# Fitting a minibinder to a cysteine hydrolase

The binder covers a patch of a betaproteobacterial cysteine hydrolase made up of an exposed strand edge, the loop leading into it and a neighboring helix.

Target sequence: MKTAMLIIDVQEALCSGEYAAFETAQVISRINSVAQLARQNKVPVIYIQHEENDGPLEYGTDGWQLAAGLQARPNDLFIRKTASDSFHNTNLHALLKDLGAEHLIICGLQSEFCVDTTVRRTLALGYPVTLIADGHSTLDNDVLSATQIAAHHNITLSNLSSFGPRVKAVLAEKIEFN

Starting binder, 72 residues: GDVHPDPDNPDLGYVDVTVDPDADITLMELIERVTEYVEEETGFEVAGTYIERLSDDTLRLEPRKRKDDDDQ

Structure prediction before any mutation:
């Protein structure tokens, strides 16, 4: 089964300063470790960068750049997006077909926005998903802490059972490429 | 394919590649060749490639310049 790894929106504006996600340094470290193992096993690594018309995620600003410490490599692939769904008006699905991908490993920011939306869309397109259980994060909101949101999504997404393919939430240290 | 300056990434530019559907090259092999070409021509290290499908047989590849903190 051919796998591709998708790293969603791990960008400077979401990892430092006022809007920094919870424990971004630890999340980035785990993502780097899984991506390194992926590359060693010839699994394509795809970064997604979200952009808006203005503000800290405007294309080309410092905030739009990959977060400090995130380790991209020469053969990694990059896709830009403007919506929470990484497939919406992007070349991602075409890229996955060109790569022959049959399964996605997904991680990144933010747990209840772009990660949630992209995971559900990935299932709807027929791909089984490995969600890196400790490889996504977000901010506290008015109802739940970032930790509660991330944990809730690991359970909820893993229990979606009507698409055919399923999500498995797996800790970064338990990810294997066989 | 030729390297073209990109107004939003003027240091490395982009390459539009037309691929014969019968060609024996994979996408990842194409990325490797473009990366090597750009590194040799510019002297800059590449840290990934933005990819956009322009048509059924044409891809736009925009190499990303490695930033100092990509390895940290």
């Amino acid at each position: 089964m051919k796998t591709a790894m998708l790293i969603i929106d791990v960008q400077e504006a979401l990892c430092s300063g006022e809007y920094a996600a919870f424990e971004t340094a630890q999340v980035i470290s785990r993502i780097n470790s899984v991506a390194q193992l992926a590359r060693q096993n010839k699994v394509p690594v795809i970064y997604i960068q979200h952009e808006e018309n203005d503000g800290p995620l405007e294309y080309g600003t410092d905030g739009w750049q990959l977060a400090a410490g995130l380790q991209a490599r020469p053969n990694d692939l990059f896709i830009r997006k403007t919506a929470s769904d990484s497939f919406h008006n992007t070349n991602l699905h075409a890229l996955l077909k060109d790569l022959g991908a049959e399964h996605l490993i997904i991680c990144g920011l933010q747990s209840e926005f772009c990660v949630d939306t992209t995971v559900r869309r990935t299932l709807a397109l027929g791909y089984p998903v490995t969600l890196i259980a400790d490889g996504h994060s977000t901010l506290d909101n008015d109802v739940l802490s970032a930790t509660q949101i991330a944990a809730h999504h690991n359970i909820t997404l893993s229990n979606l059972s009507s698409f055919g393919p399923r999500v498995k939430a797996v800790l970064a240290e338990k990810i294997e490429f066989n | 394919g030729d390297v073209h300056p990109d107004p939003d990434n003027p240091d490395l530019g982009y390459v539009d590649v037309t691929v014969d559907p019968d060609a024996d090259i994979t996408l990842m092999e194409l990325i490797e060749r473009v990366t090597e070409y750009v590194e040799e021509e510019t002297g800059f290290e590449v840290a990934g490639t933005y990819i956009e499908r322009l048509s059924d047989d044409t891809l736009r590849l925009e190499p990303r310049k490695r930033k100092d903190d990509d390895d940290q």

The binder's third strand pairs with the target's backbone from R73 to F78, while its first helix rests against target N75, L77 and L99. Every structure and change in binding here is computed, not measured. Each variant edits the working design, the best binder so far.

## L27V + I51M + E52R

Does L27V + I51M + E52R reduce predicted affinity? Yes, sharply. Binder L27 and I51 originally meet target L99 and L95, while E52 only grazes target N91. Reshaping both nonpolar side chains may spoil the fit, but the variant has no reliable placement to confirm this.

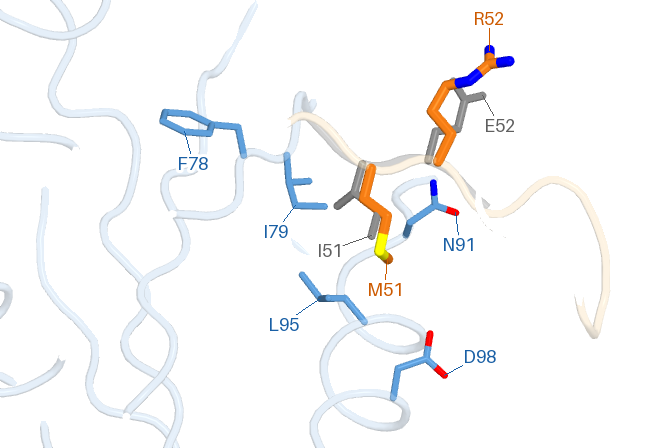
I51M and E52R near target F78, N91 and L95, with old side chains gray, new ones orange and target residues blue. Throughout, dashed lines are the polar contacts of just the one model drawn; the text follows the consensus of the predictions, so the two can differ.

## M28T + A47Y

With M28T + A47Y, would the modelled complex be more or less stable? Far less stable. Binder M28 reaches target N75 and L99, and A47 sits against target A72. Threonine may be too short or tyrosine too bulky, though no dependable complex emerges.

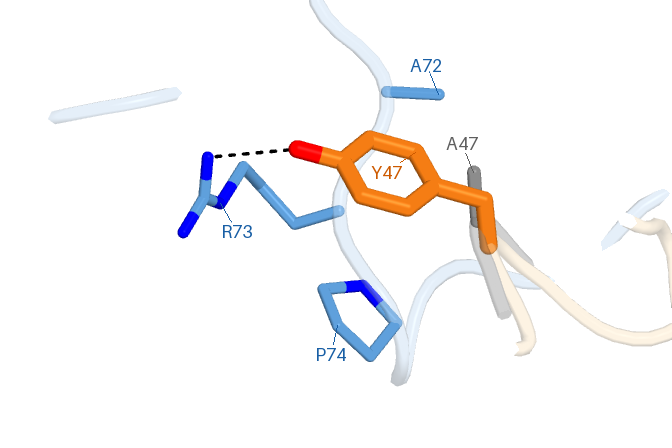
A47Y beside target A72, R73 and P74.

## L27E + E52F

In what direction would L27E + E52F move predicted binding? Steeply downward. The binder finds no settled position. Glutamate puts a charge where its helix met target L99, a plausible penalty, though the strand's new phenylalanine could contribute.

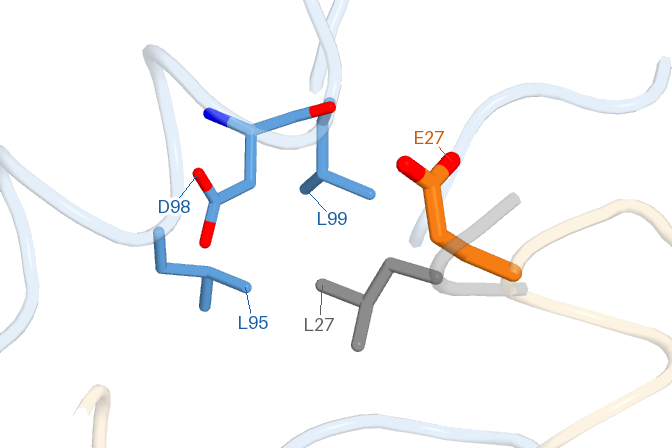
L27E near target L95, D98 and L99.

## R53K + R64Y

Is R53K + R64Y a predicted improvement? No, it is a long step backward. Binder R53 forms a salt bridge with target D98, and R64, on the fourth strand, lies against target L66 and F78. Lysine keeps the charge, so the rigid tyrosine is perhaps the likelier problem, but the new contacts are uncertain.

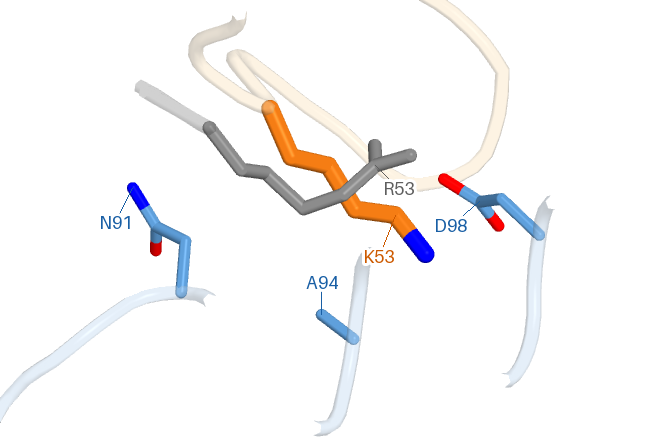
R53K near target N91, A94 and D98.

## L27G + A47M

Is L27G + A47M worth synthesizing for tighter binding? No, it is expected to bind far worse. Glycine removes the side chain touching target L99 and can loosen a helix, while methionine adds bulk beside target A72. Either could explain why the variant lacks a convincing placement.

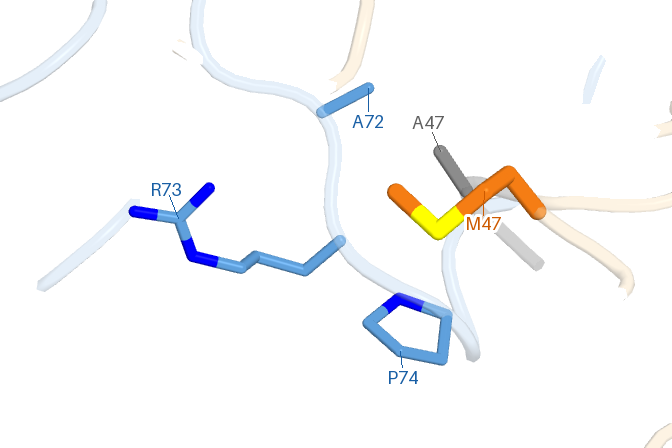
A47M beside target A72, R73 and P74.

## M28P + R64E

Does M28P + R64E bind more tightly than the working design? No, predicted binding is much weaker. No clear arrangement emerges. Proline may distort the binder helix facing target L99, and glutamate shortens the side chain beside target F78 while reversing its charge.

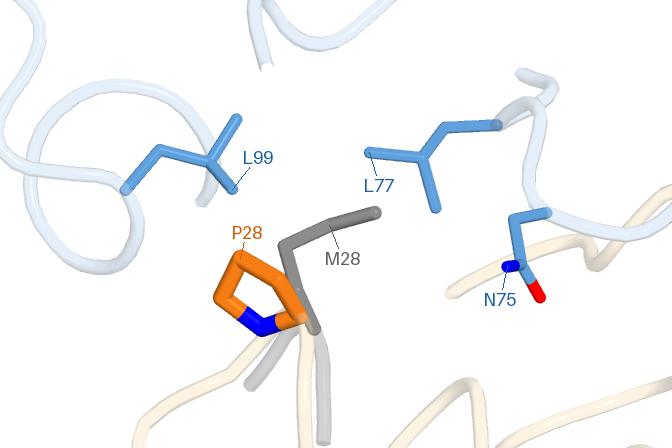
M28P near target N75, L77 and L99.

## V46R + G48L

Does V46R + G48L reduce computed affinity? Yes, greatly. Binder G48 hydrogen-bonds to the backbone of target R73 and P74, which the binder's loop residue V46 only brushes. Such a close approach may leave little room for leucine, although the variant cannot be placed with confidence.

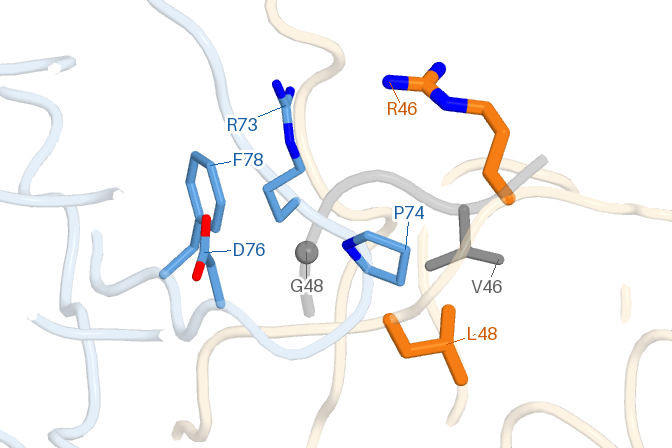
G48L and V46R, overlaid on the earlier design's pose, near target R73, P74, D76 and F78.

## A47Y + Y50M + Q72L

Would A47Y + Y50M + Q72L make the predicted complex more or less stable? Much less stable. Binder Y50 nestles among target Q49, W64, F78 and R80 and hydrogen-bonds to Q49; methionine has neither its ring nor its hydroxyl. With no trustworthy structure, that loss cannot be separated from the edits beside target A72 and Q71.

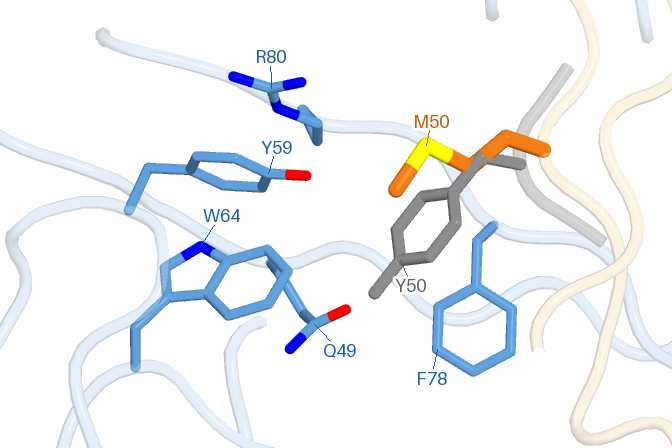
Y50M among target Q49, W64, F78 and R80.

## I31L + I51S

Which way would I31L + I51S move modelled binding? Far downward. Binder I31 touches target N75 and L77, and I51 touches target L95. Serine gives up nonpolar surface and leucine shifts a branch point, either of which might explain why the binder no longer docks clearly. The starting binder remains the working design.

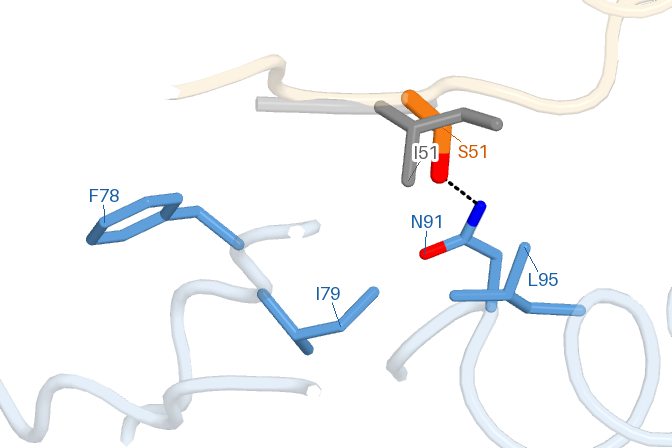
I51S near target F78, I79 and L95.

## T35V + K67R

Is T35V + K67R an improvement on the working design? Yes, a predicted improvement. Both original residues only skim the target. On the binder helix, valine swaps a hydroxyl for a methyl and settles against target P74, a suitably nonpolar partner. In the binder's tail, R67 hydrogen-bonds to target Q65 and the backbone of L66.

Nearby, binder D69 gains a backbone bond to target G69, while binder Q72 loses its bond to target Q71. Either edit could be responsible for the gain, and both are carried forward.

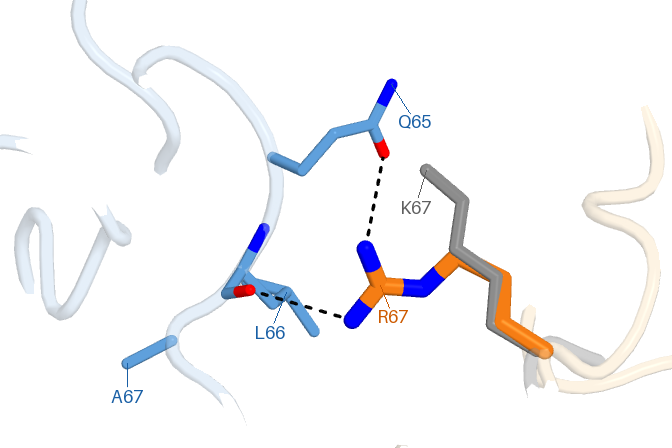
K67R beside target Q65, L66 and A67.

## G48A + D71R

Is G48A + D71R worth making for tighter binding? No, it is predicted to bind far worse. Binder A48 touches target F78, but glycine's backbone bonds to target R73 and P74 are gone, as is binder T49's bond to target D76. The tail also loses D71's salt bridge with target R73. Despite new contacts elsewhere, the strand pairing seems partly pried open.

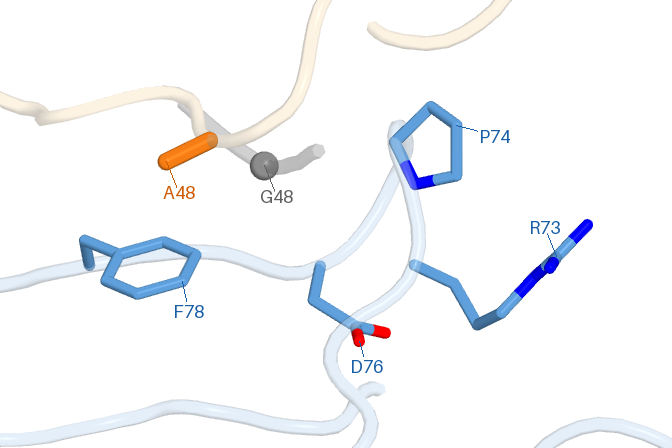
G48A near target R73, P74, D76 and F78.

## M28Q + V35T + R67K

Does M28Q + V35T + R67K bind more tightly? No, computed binding is far weaker. The reversions remove the side chains that engaged target P74 and Q65, leaving the starting binder plus M28Q. The start had a defined interface and this variant does not, suggesting that polar glutamine poorly replaces methionine against target P44 and L99.

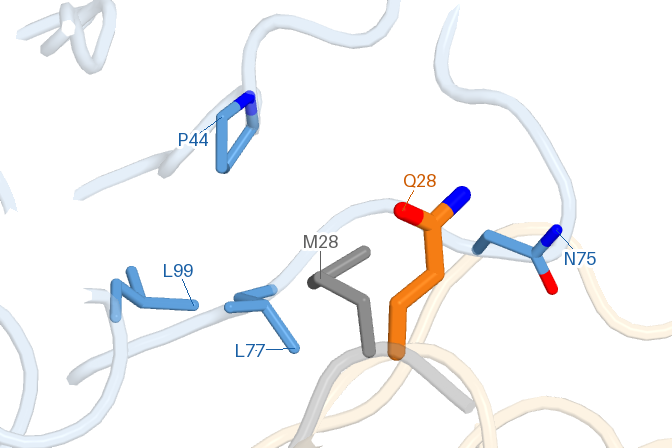
M28Q, overlaid on the earlier design's pose, near target P44, N75, L77 and L99.

## V3I + T49A + I51V

Does V3I + T49A + I51V reduce predicted affinity? No, it raises it. Binder A49 keeps the backbone bonds to target D76 and F78. Binder V51 keeps its bond to F78 while its side chain shifts from target L95 to L77. Loop position 3 makes no lasting contact before or after. Smaller side chains may let the strand seat better, though no edit is isolated. All three enter the working design.

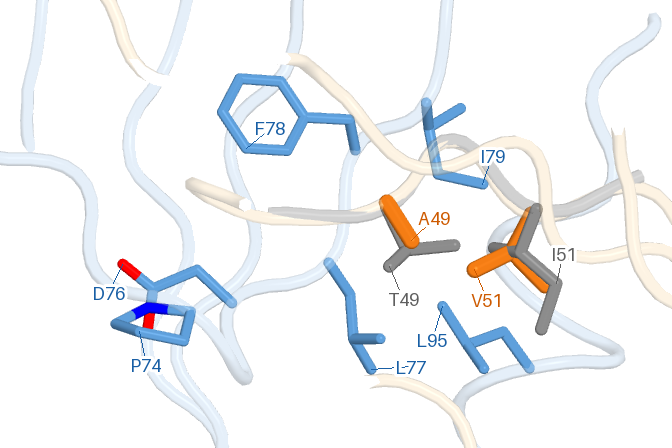
I51V and T49A near target D76, L77, F78 and L95.

## Y50Q + R53N

With Y50Q + R53N, would the modelled complex be more or less stable? Less stable. Binder Q50 retains contact with target R80 but loses Q49, W64 and F78. Binder N53 offers target D98 a neutral hydrogen bond in place of a salt bridge. Both losses plausibly matter.

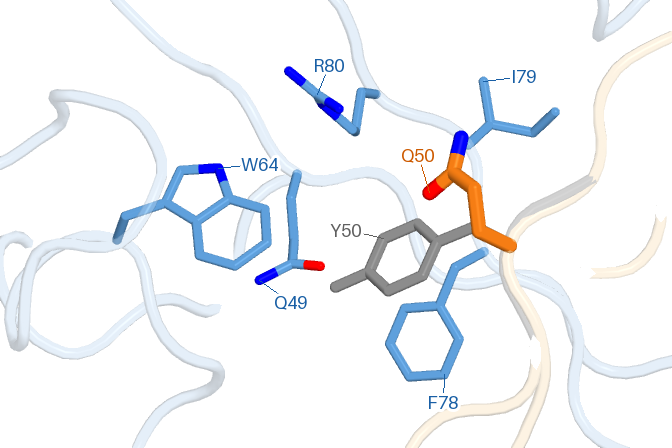
Y50Q among target Q49, W64, F78 and R80.

## L27K + M28I + L59F

In what direction would L27K + M28I + L59F move predicted binding? Sharply downward. Binder L27 and M28 both cover target L99, where a charge or a branched replacement may fit poorly. Binder L59, on the fourth strand, scarcely reaches target D98. The variant's position is too uncertain to apportion blame.

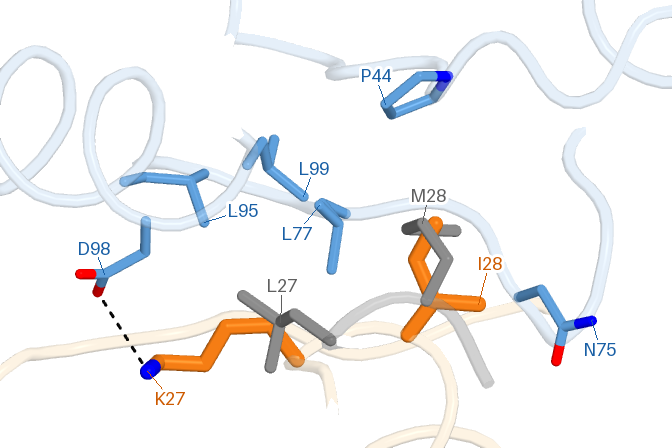
M28I and L27K near target P44, N75, D98 and L99.

## A49T + R67K

Is A49T + R67K a predicted improvement? No, it is a step backward. Binder position 49 keeps its backbone bonds to target D76 and F78, and position 67 now only grazes target Q65 with either side chain. These contacts do not explain the decline, though packing against target A72, Q49 and N91 is lost elsewhere.

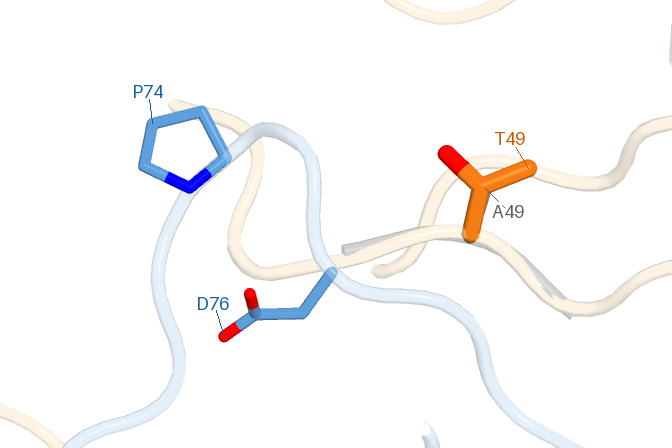
A49T beside target P74 and D76.

## P7L + R53K

Is P7L + R53K worth synthesizing for tighter binding? Likely yes, since predicted binding improves. Binder K53 preserves the salt bridge with target D98 and the contact with N91, and adds packing against A94. Binder V51 now also reaches target L95. Lysine may fit this helix more snugly, but P7L, in a loop without steady target contact, could act indirectly. Both edits are kept.

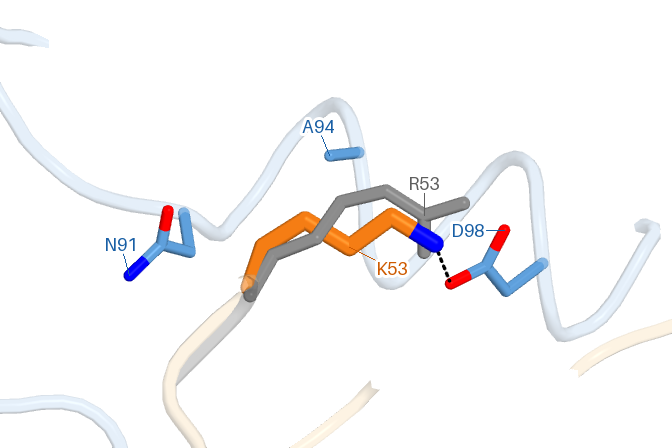
R53K beside target N91, A94 and D98.

## V35I + E52L + R64L

Does V35I + E52L + R64L bind more tightly than the working design? No, it is expected to bind far more weakly. Isoleucine may crowd target P74, and leucine may not reproduce binder R64's contact with target F78. Binder E52 hardly touched target N91. Without a credible bound structure, the cause stays open.

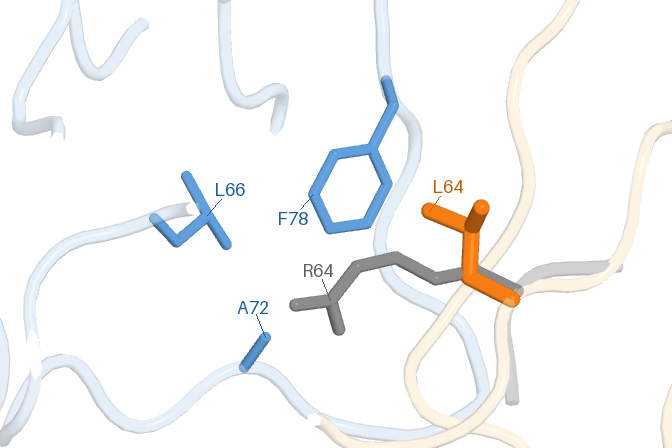
R64L near target L66, A72 and F78.

## What this target asks of a binder

The best design carries V3I + P7L + T35V + T49A + I51V + R53K + K67R. It is predicted to bind far better than the start, with a confidently modelled interface.

Final sequence: GDIHPDLDNPDLGYVDVTVDPDADITLMELIERVVEYVEEETGFEVAGAYVEKLSDDTLRLEPRKRRDDDDQ

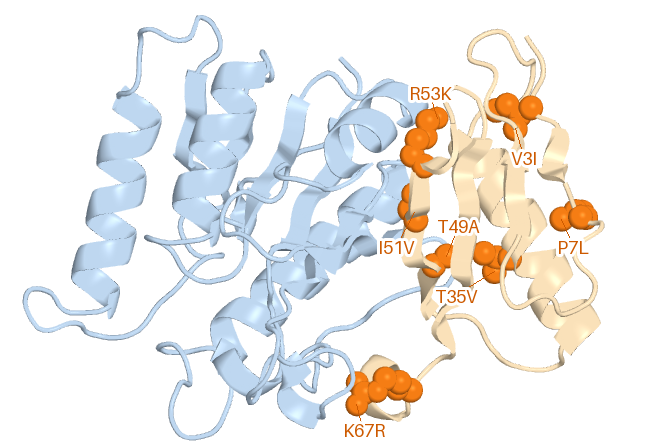
The final complex, with the target pale blue, the binder pale orange and side chains that differ from the start as orange spheres.

The predictions favor a binder strand that pairs closely with the target's backbone from R73 to F78. Along it, they favor glycine at 48, small nonpolar residues at 49 and 51, and tyrosine at 50 to meet target Q49, W64, F78 and R80. A positive side chain at 53, lysine in the best design, complements target D98.

On the binder helix, they favor nonpolar side chains: L27 and M28 over target L99, I31 against target L77, and V35 against target P74. Binder R64 is best left lying against target F78.

They disfavor polar or helix-breaking residues at binder positions 27 and 28, added bulk at 47 and 48, and replacement of Y50 or R64. Because the edits came in groups, these preferences are inferences from the pattern across variants.